# A minibinder against the helices and strand edge of uroporphyrin-III C-methyltransferase

Let's begin with a methionine. It sat at the end of the last helix of our target, bacterial uroporphyrin-III C-methyltransferase, where several strands of an 85-residue minibinder converged on it.

Here is the target: MRAQIRIKRVYEDISADDGFRVLVDRLWPRGISKERAKLADWWKDIAPSPELRTWFGHKAERFAEFTEKYRAELSTGTAAPTHMATVAEHLAAGENVTLLYGAKDPAINQAVVLRDWMIGMMDK

And here is the starting binder: SIDWEKPNVYLKKLKLGGLLFTRLRKKDGFYELVLIFMRRVKGNDVFVVGYKKIRSKRPISEEKVKREVEEAEKKAEEKIKRLKQ

Here is the predicted structure of the unmutated complex.
């Protein structure tokens, strides 16, 4: 059974291939209603801590350090195992999982780090 | 003892690669044990190598959970060994 863990900006068009759609921002993205977002869930507690988010400030030069700090939060916190199990169950059903984010930069954001962390736990 | 009112999720990375998920929960009047073994294939592609779900009207014993997890690990390692040949 094969499926993907994807990321997508929450403002982009919804596709049937999105599968299980989940928002991984701590704060609700501006300018989008719940009706338009069509989220299956909102995982506020897997998002970076408020302190880490504020420090990062979406500054590209801080992204490498942000990545290491956020991965540490994911590995030591209590929220990730339950959400990983939910991801696993959707993948086992053959459904893609799409992690939604609000940030403008598609390469420099927490969803990139989260997806890579989740996939990396499944590596050889 | 298992506290079925808590999130009971266990993640184990296997020696030969891949990730074994164990979830124990009470849902819709049933006690569930879910075992999922997954492995990254390429890029963002995940391959579910093994899947087993046990549902029971009665709580599943710690002994049975331990046996099921051990069996899932053995099957997963056997499959990985065959894929590496």
């Amino acid at each position: 059974m094969r499926a993907q863990i994807r990321i997508k900006r929450v403002y982009e068009d919804i596709s049937a291939d999105d599968g299980f759609r989940v928002l991984v921002d701590r704060l609700w993205p501006r300018g989008i209603s719940k009706e338009r977002a069509k989220l299956a869930d909102w995982w506020k507690d897997i998002a970076p801590s408020p302190e880490l988010r504020t420090w990062f400030g979406h500054k590209a030069e801080r992204f490498a350090e942000f990545t290491e700090k956020y991965r540490a939060e994911l590995s030591t916190g209590t929220a990730a195992p339950t959400h990983m199990a939910t991801v696993a169950e959707h993948l086992a059903a053959g459904e893609n999982v799409t992690l939604l984010y609000g940030a403008k930069d598609p390469a420099i954001n927490q969803a990139v780090v989260l997806r890579d962390w989740m996939i990396g736990m499944m590596d050889k | 003892s298992i506290d079925w009112e808590k999130p009971n999720v266990y993640l184990k990375k296997l020696k030969l690669g891949g990730l074994l998920f164990t979830r124990l929960r009470k849902k819709d009047g049933f006690y569930e044990l879910v075992l999922i073994f997954m492995r990254r294939v390429k890029g963002n592609d995940v391959f579910v190598v093994g899947y087993k779900k046990i549902r029971s009207k009665r709580p599943i014993s710690e002994e049975k959970v331990k046996r099921e997890v051990e069996e899932a690990e053995k099957k997963a390692e056997e499959k990985i060994k065959r894929l590496k040949q």

Every structure in this story was computed, and every effect on binding was judged from those models, not measured.

That methionine, M122, belonged to a nonpolar patch on the target that included M84, A85, A88, L91, A92 and M121, with acidic E89 and D123 at the rim. The binder laid its sheet across this patch, and its fourth strand paired with the target's first, from M1 to I5. Each step made replacements in the best design so far, which I'll call the working design.

## The central sheet and the paired strands

We start with L19->W and I36->L in the binder, which together were predicted to weaken binding greatly. On the binder's second strand, L19 had touched target M121 and M122; on its third, I36 had covered target A88, E89 and A92. The variant could not be placed reliably. Tryptophan may have been too bulky, but either replacement could have been responsible.

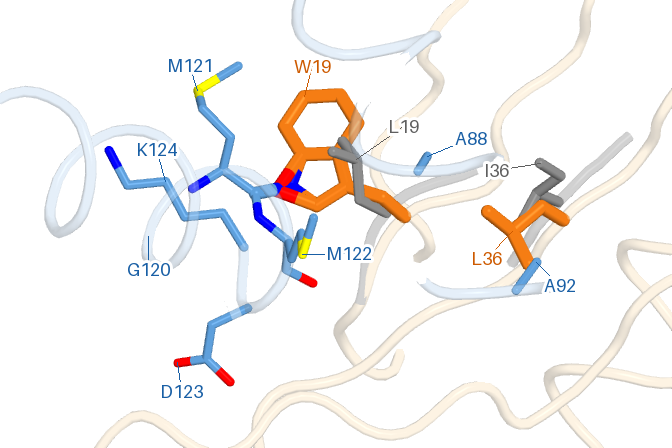
L19->W and I36->L near target A88, A92, M121 and M122, with old side chains gray, new ones orange and target residues blue. Here and below, any dashes link polar atoms that lie close in one sampled model; the description keeps to bonds found in a majority of the models.

With D45->I and F47->M, both on the fourth strand, predicted binding was improved. Binder D45 had hydrogen-bonded to target Q4, whereas isoleucine lay against both Q4 and R2. Binder M47 kept phenylalanine's contact with target R2 but lost M1. The carbon-rich stems of arginine and glutamine may have suited a nonpolar neighbour, and isoleucine favors strands. This pair entered the working design.

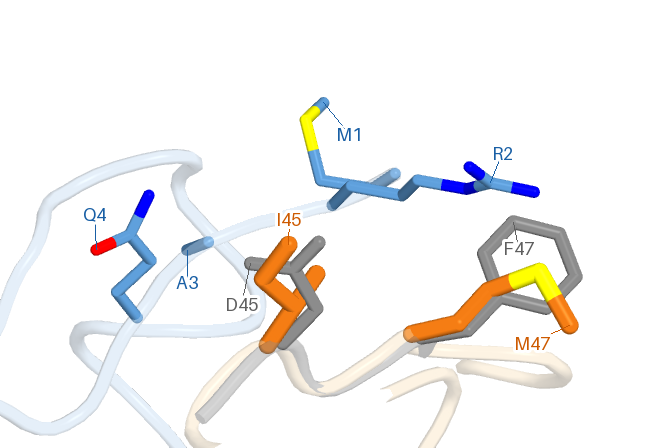
D45->I and F47->M beside target M1, R2, A3 and Q4.

The next step, R23->G with I45->V, left predicted binding essentially unchanged and was not kept. On the second strand, glycine gave up arginine's contact with target A85 and its salt bridge to E89, suggesting that the bridge was dispensable. Valine, branched like isoleucine, still reached target R2 and Q4.

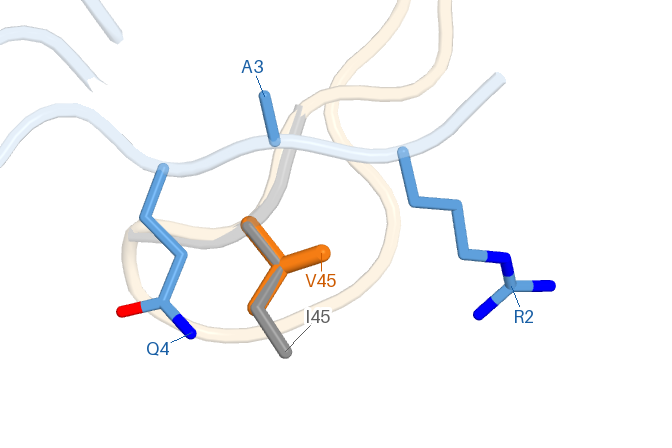
I45->V beside target R2, A3 and Q4.

Combining I36->A with N44->D reduced predicted binding. Alanine only grazed target A92, where isoleucine had also covered A88 and E89. In the loop before the fourth strand, binder D44 kept asparagine's contacts with target Q4 and the backbone pairing with I5, but lost a further hydrogen bond to that backbone. Either loss could have mattered.

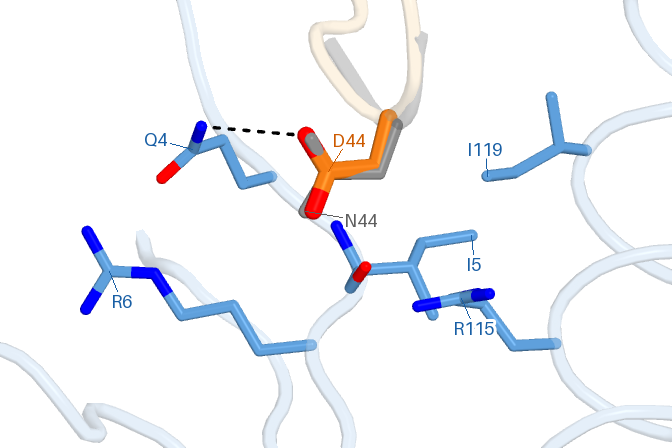
N44->D among target Q4, I5, R6, R115 and I119.

Then came F21->D and V48->A, and predicted binding fell sharply. From the second strand, binder F21 had rested on target M84, A85, A88 and M122, while V48, on the fourth, had met target L91 and A92. No dependable complex emerged. Burying a charge is costly, and so is leaving a gap, so both may have contributed.

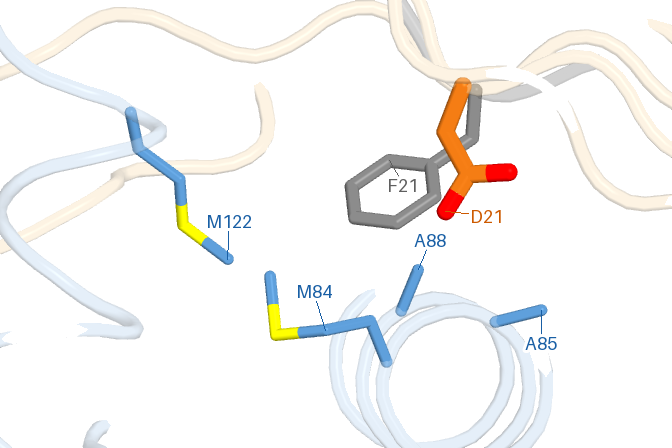
F21->D near target M84, A85, A88 and M122, with the variant laid onto the earlier design's pose.

The neighbouring replacements I45->Q and V46->M were predicted to weaken binding. Glutamine retained target Q4 but let go of R2. Methionine reached further than valine, adding target I5 and I119 to L91 and M122, yet binder V48 lost its backbone hydrogen bond to target M1. Perhaps giving up two strand-favoring side chains loosened the pairing.

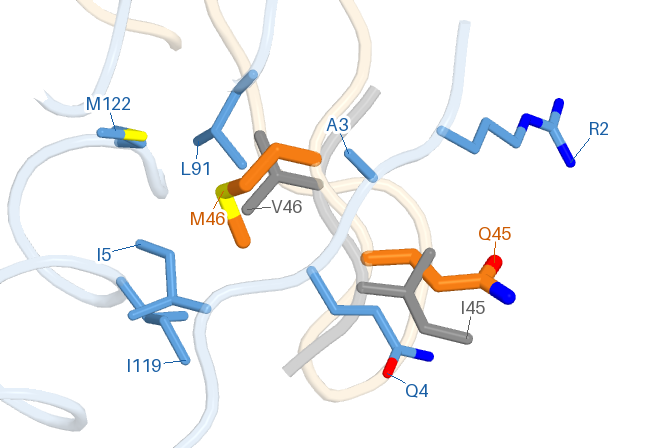
I45->Q and V46->M with target R2, Q4, I5, L91, I119 and M122.

## Around the end of the target's last helix

On the third strand, M38->R and R40->K greatly reduced predicted binding. Binder M38 had nestled among target A88, L91 and M122, and binder R40 had touched target I119 and formed a salt bridge with D123. The variant had no trustworthy placement. Since lysine preserved the charge at 40, I suspect the arginine in the nonpolar patch, though it was never tested alone.

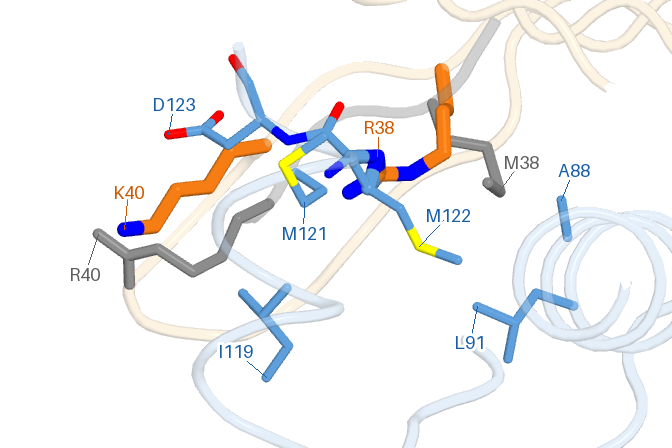
M38->R and R40->K near target A88, L91, I119, M122 and D123.

On the first strand, L11->V with K13->R was predicted to weaken binding severely. Both original side chains had only brushed the target. Valine now touched target P81, and arginine hydrogen-bonded to the backbone of target M121. Elsewhere, binder F21, I36 and V41 lost contacts while others gained some, so the sheet may have shifted. The local contacts did not explain so large a drop.

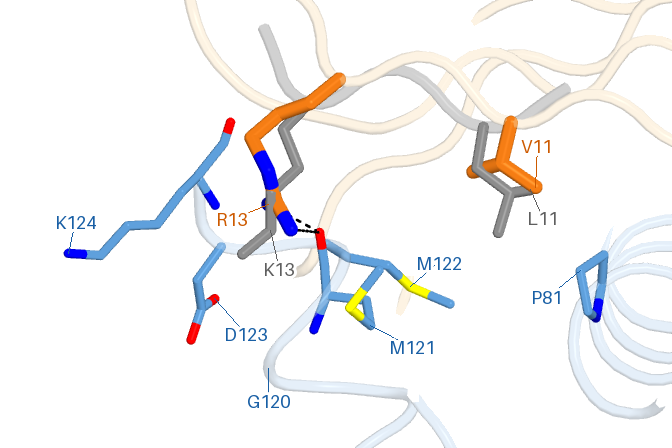
L11->V and K13->R near target P81, G120, M121 and D123.

For L19->H with N44->I, predicted binding was much reduced. Histidine kept leucine's contacts with target M121 and M122 and added a hydrogen bond to the M121 backbone. Isoleucine leaned on target I119, abandoning asparagine's hydrogen bonds to Q4 and I5. A frayed strand pairing was one plausible cause, and a polar ring between methionines another.

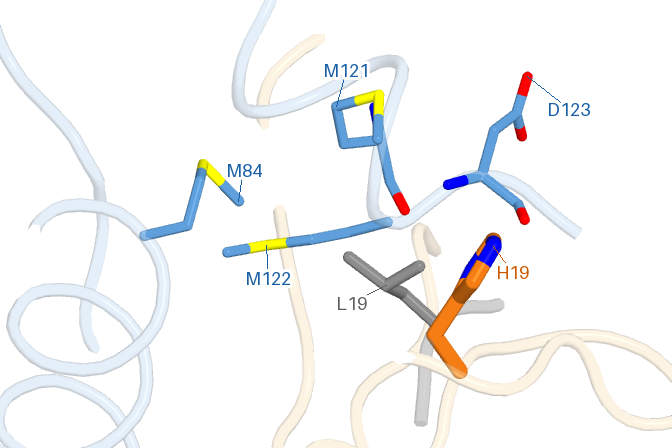
L19->H among target M84, M121, M122 and D123.

L11->F and R39->F made no appreciable difference to predicted binding. Binder F11 settled against target P81, M84 and M121, where leucine had made little contact, but binder F21 lost target M84 and M122, possibly cancelling the gain. Position 39, on the third strand, only skimmed target M122 either way. The working design still carried just D45->I and F47->M.

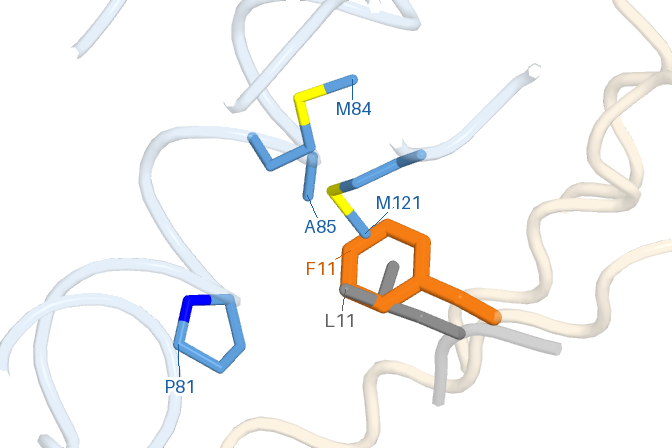
L11->F beside target P81, M84, A85 and M121.

## Along the alanine-rich helix

Pairing R23->L with I36->R brought a large reduction in predicted binding. The old residues had spanned target A85, A88, E89 and A92, and the variant found no convincing position. Although target E89 offered an opposite charge, arginine at 36 may have fitted poorly over the small alanines.

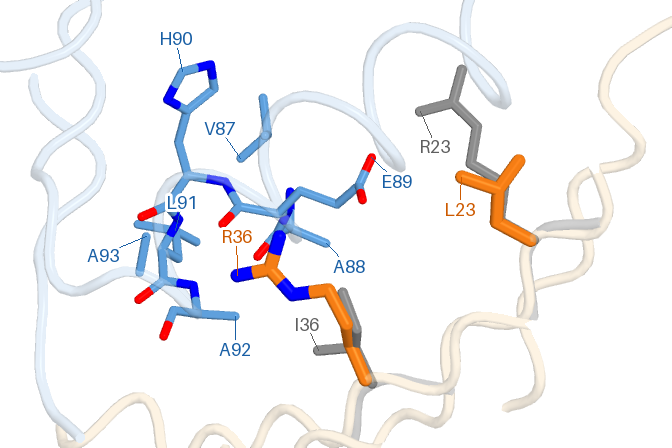
R23->L and I36->R with target A88, E89, L91 and A92, the variant overlaid on the earlier design's pose.

Pairing R23->L with K84->L was predicted to strengthen binding, and both were carried forward. Binder L23 lay against target A85 and E89, exchanging the salt bridge for nonpolar contact. Position 84, in the binder's helix, had no lasting target contact before or after, although an indirect effect remained possible. The comparison also pointed to I36->R as the likely trouble in the previous step.

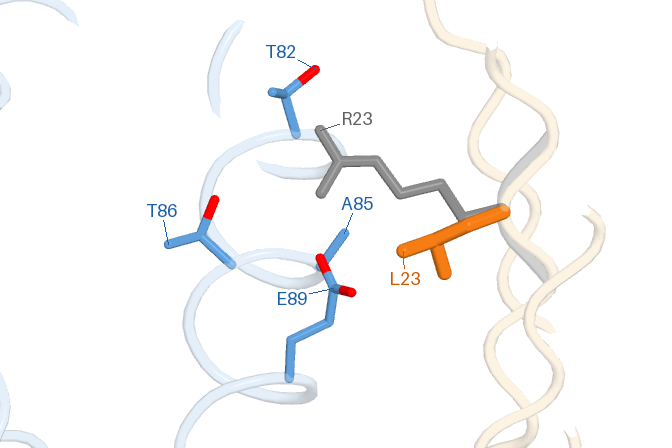
R23->L beside target T82, A85, T86 and E89.

After F21->V and M47->E, predicted binding was improved, and this became the working design. Valine kept target A85 and A88 but released M84 and M122, while binder L11 picked up target M84 and M121. The smaller side chain may have let the sheet settle differently. Glutamate stayed against target R2 and added a salt bridge to it, so either replacement could have helped.

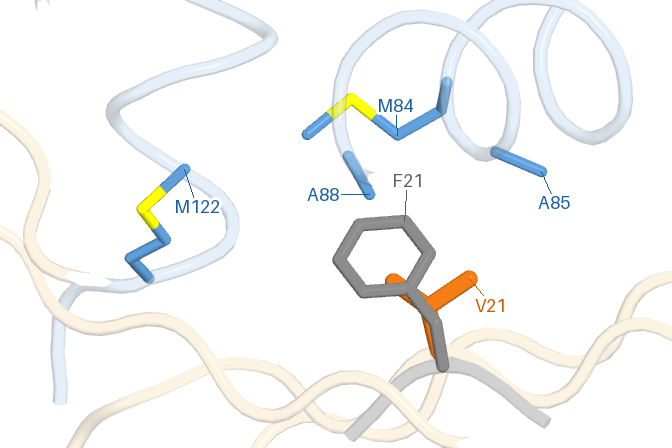
F21->V facing target M84, A85, A88 and M122.

## The rim and the strand edge

Predicted binding held level with L23->H and N44->S, which were not retained. Histidine rested on target A85, which leucine by now only grazed. Serine preserved asparagine's hydrogen bonds to target I5 and added one to Q4, suggesting that another small, neutral, polar residue could serve this loop.

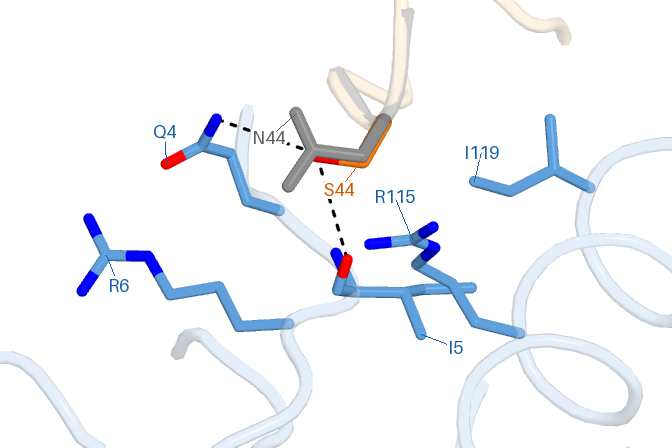
N44->S among target Q4, I5, R6, R115 and I119.

The step with K13->R and K15->L left predicted binding about the same, and the working design stood. Arginine kept lysine's contact with target M121 and added hydrogen bonds to the backbone of G120, M121 and D123, perhaps too exposed to water to help. Binder loop position 15 scarcely reached target K124 either way. Arginine's neutrality here cast suspicion on L11->V earlier, though the surrounding design had changed.

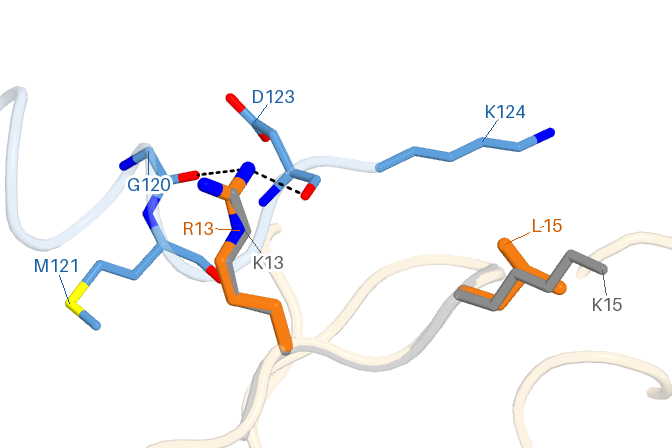
K13->R and K15->L near target G120, M121, D123 and K124.

With R39->Y and E47->K, predicted binding was effectively unchanged, and neither was adopted. Tyrosine removed a positive charge near target R2 and only brushed M122. Lysine still lay against target R2 but turned the salt bridge into a meeting of like charges. The effects may have offset each other, or charge may have mattered little there.

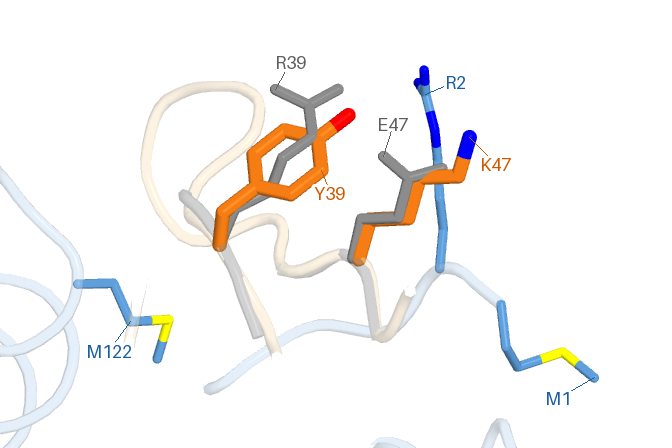
R39->Y and E47->K with target M1, R2 and M122.

L23->I together with R39->H produced no clear shift in predicted binding, so the working design stayed. Isoleucine met target A85 and E89 more fully than leucine had. Histidine removed the like-charge encounter with target R2 and hardly touched M122. Both positions appeared tolerant.

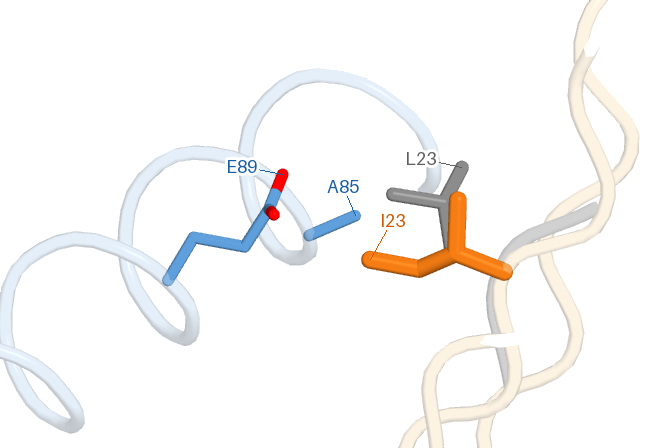
L23->I beside target A85 and E89.

R40->V and V46->I left predicted binding much as it was, and were set aside. Valine lost arginine's salt bridge to target D123 but lay against I119, M122 and D123, which may have compensated. Binder I46 reproduced valine's backbone pairing with target A3 and its contacts with I5, L91 and M122.

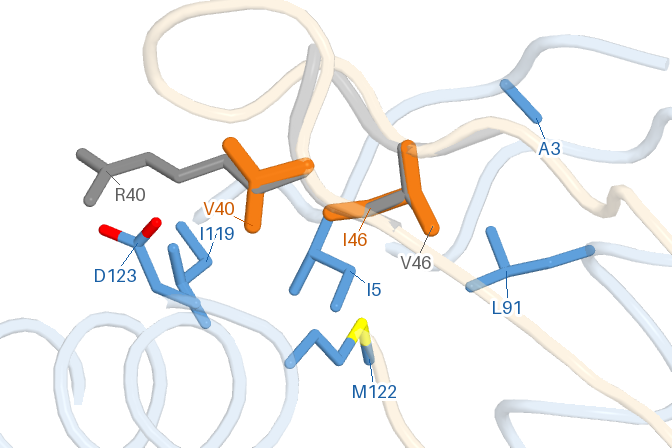
R40->V and V46->I with target A3, I5, L91, I119, M122 and D123.

## The whole interface

The best design of the series was the one reached with F21->V and M47->E. Relative to the start it carried F21->V, R23->L, D45->I, F47->E and K84->L, and its predicted binding was greatly improved.

Here is its sequence: SIDWEKPNVYLKKLKLGGLLVTLLRKKDGFYELVLIFMRRVKGNIVEVVGYKKIRSKRPISEEKVKREVEEAEKKAEEKIKRLLQ

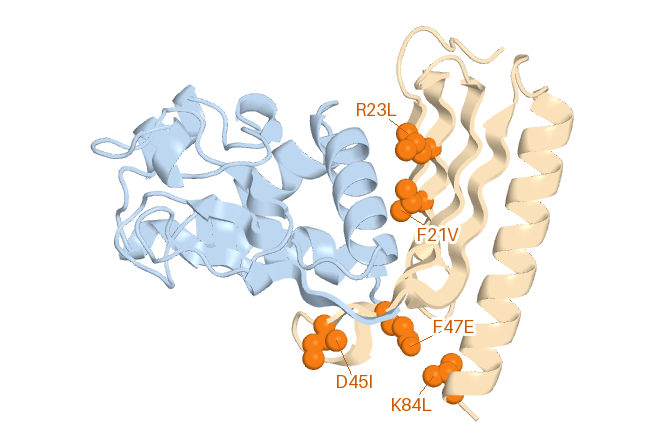
The final complex, with the target pale blue, the binder pale orange and side chains that differ from the start as orange spheres.

So what did this target want? Replacements came in pairs, so preferences at single positions remain inferences. Over the target's helices, the predictions favored a nonpolar face built from binder L19, V21, I36, M38 and V48, with leucine or phenylalanine at 11.

Along the target's first strand, they favored unbroken backbone pairing through binder positions 44, 46 and 48. That went with asparagine or serine at 44, and isoleucine or valine at 45 and 46. Binder positions 23, 39, 40 and 47 accepted varied chemistry, and the salt bridges from 23, 40 and 47 each appeared expendable.

The predictions argued against charge at binder positions 21, 36 and 38, a bulky or polar ring at 19, alanine at 36 or 48, and anything that disturbed the paired strands. Above all, they favored medium-sized nonpolar side chains fitted around target A88, L91 and M122, with the backbone hydrogen bonds intact alongside.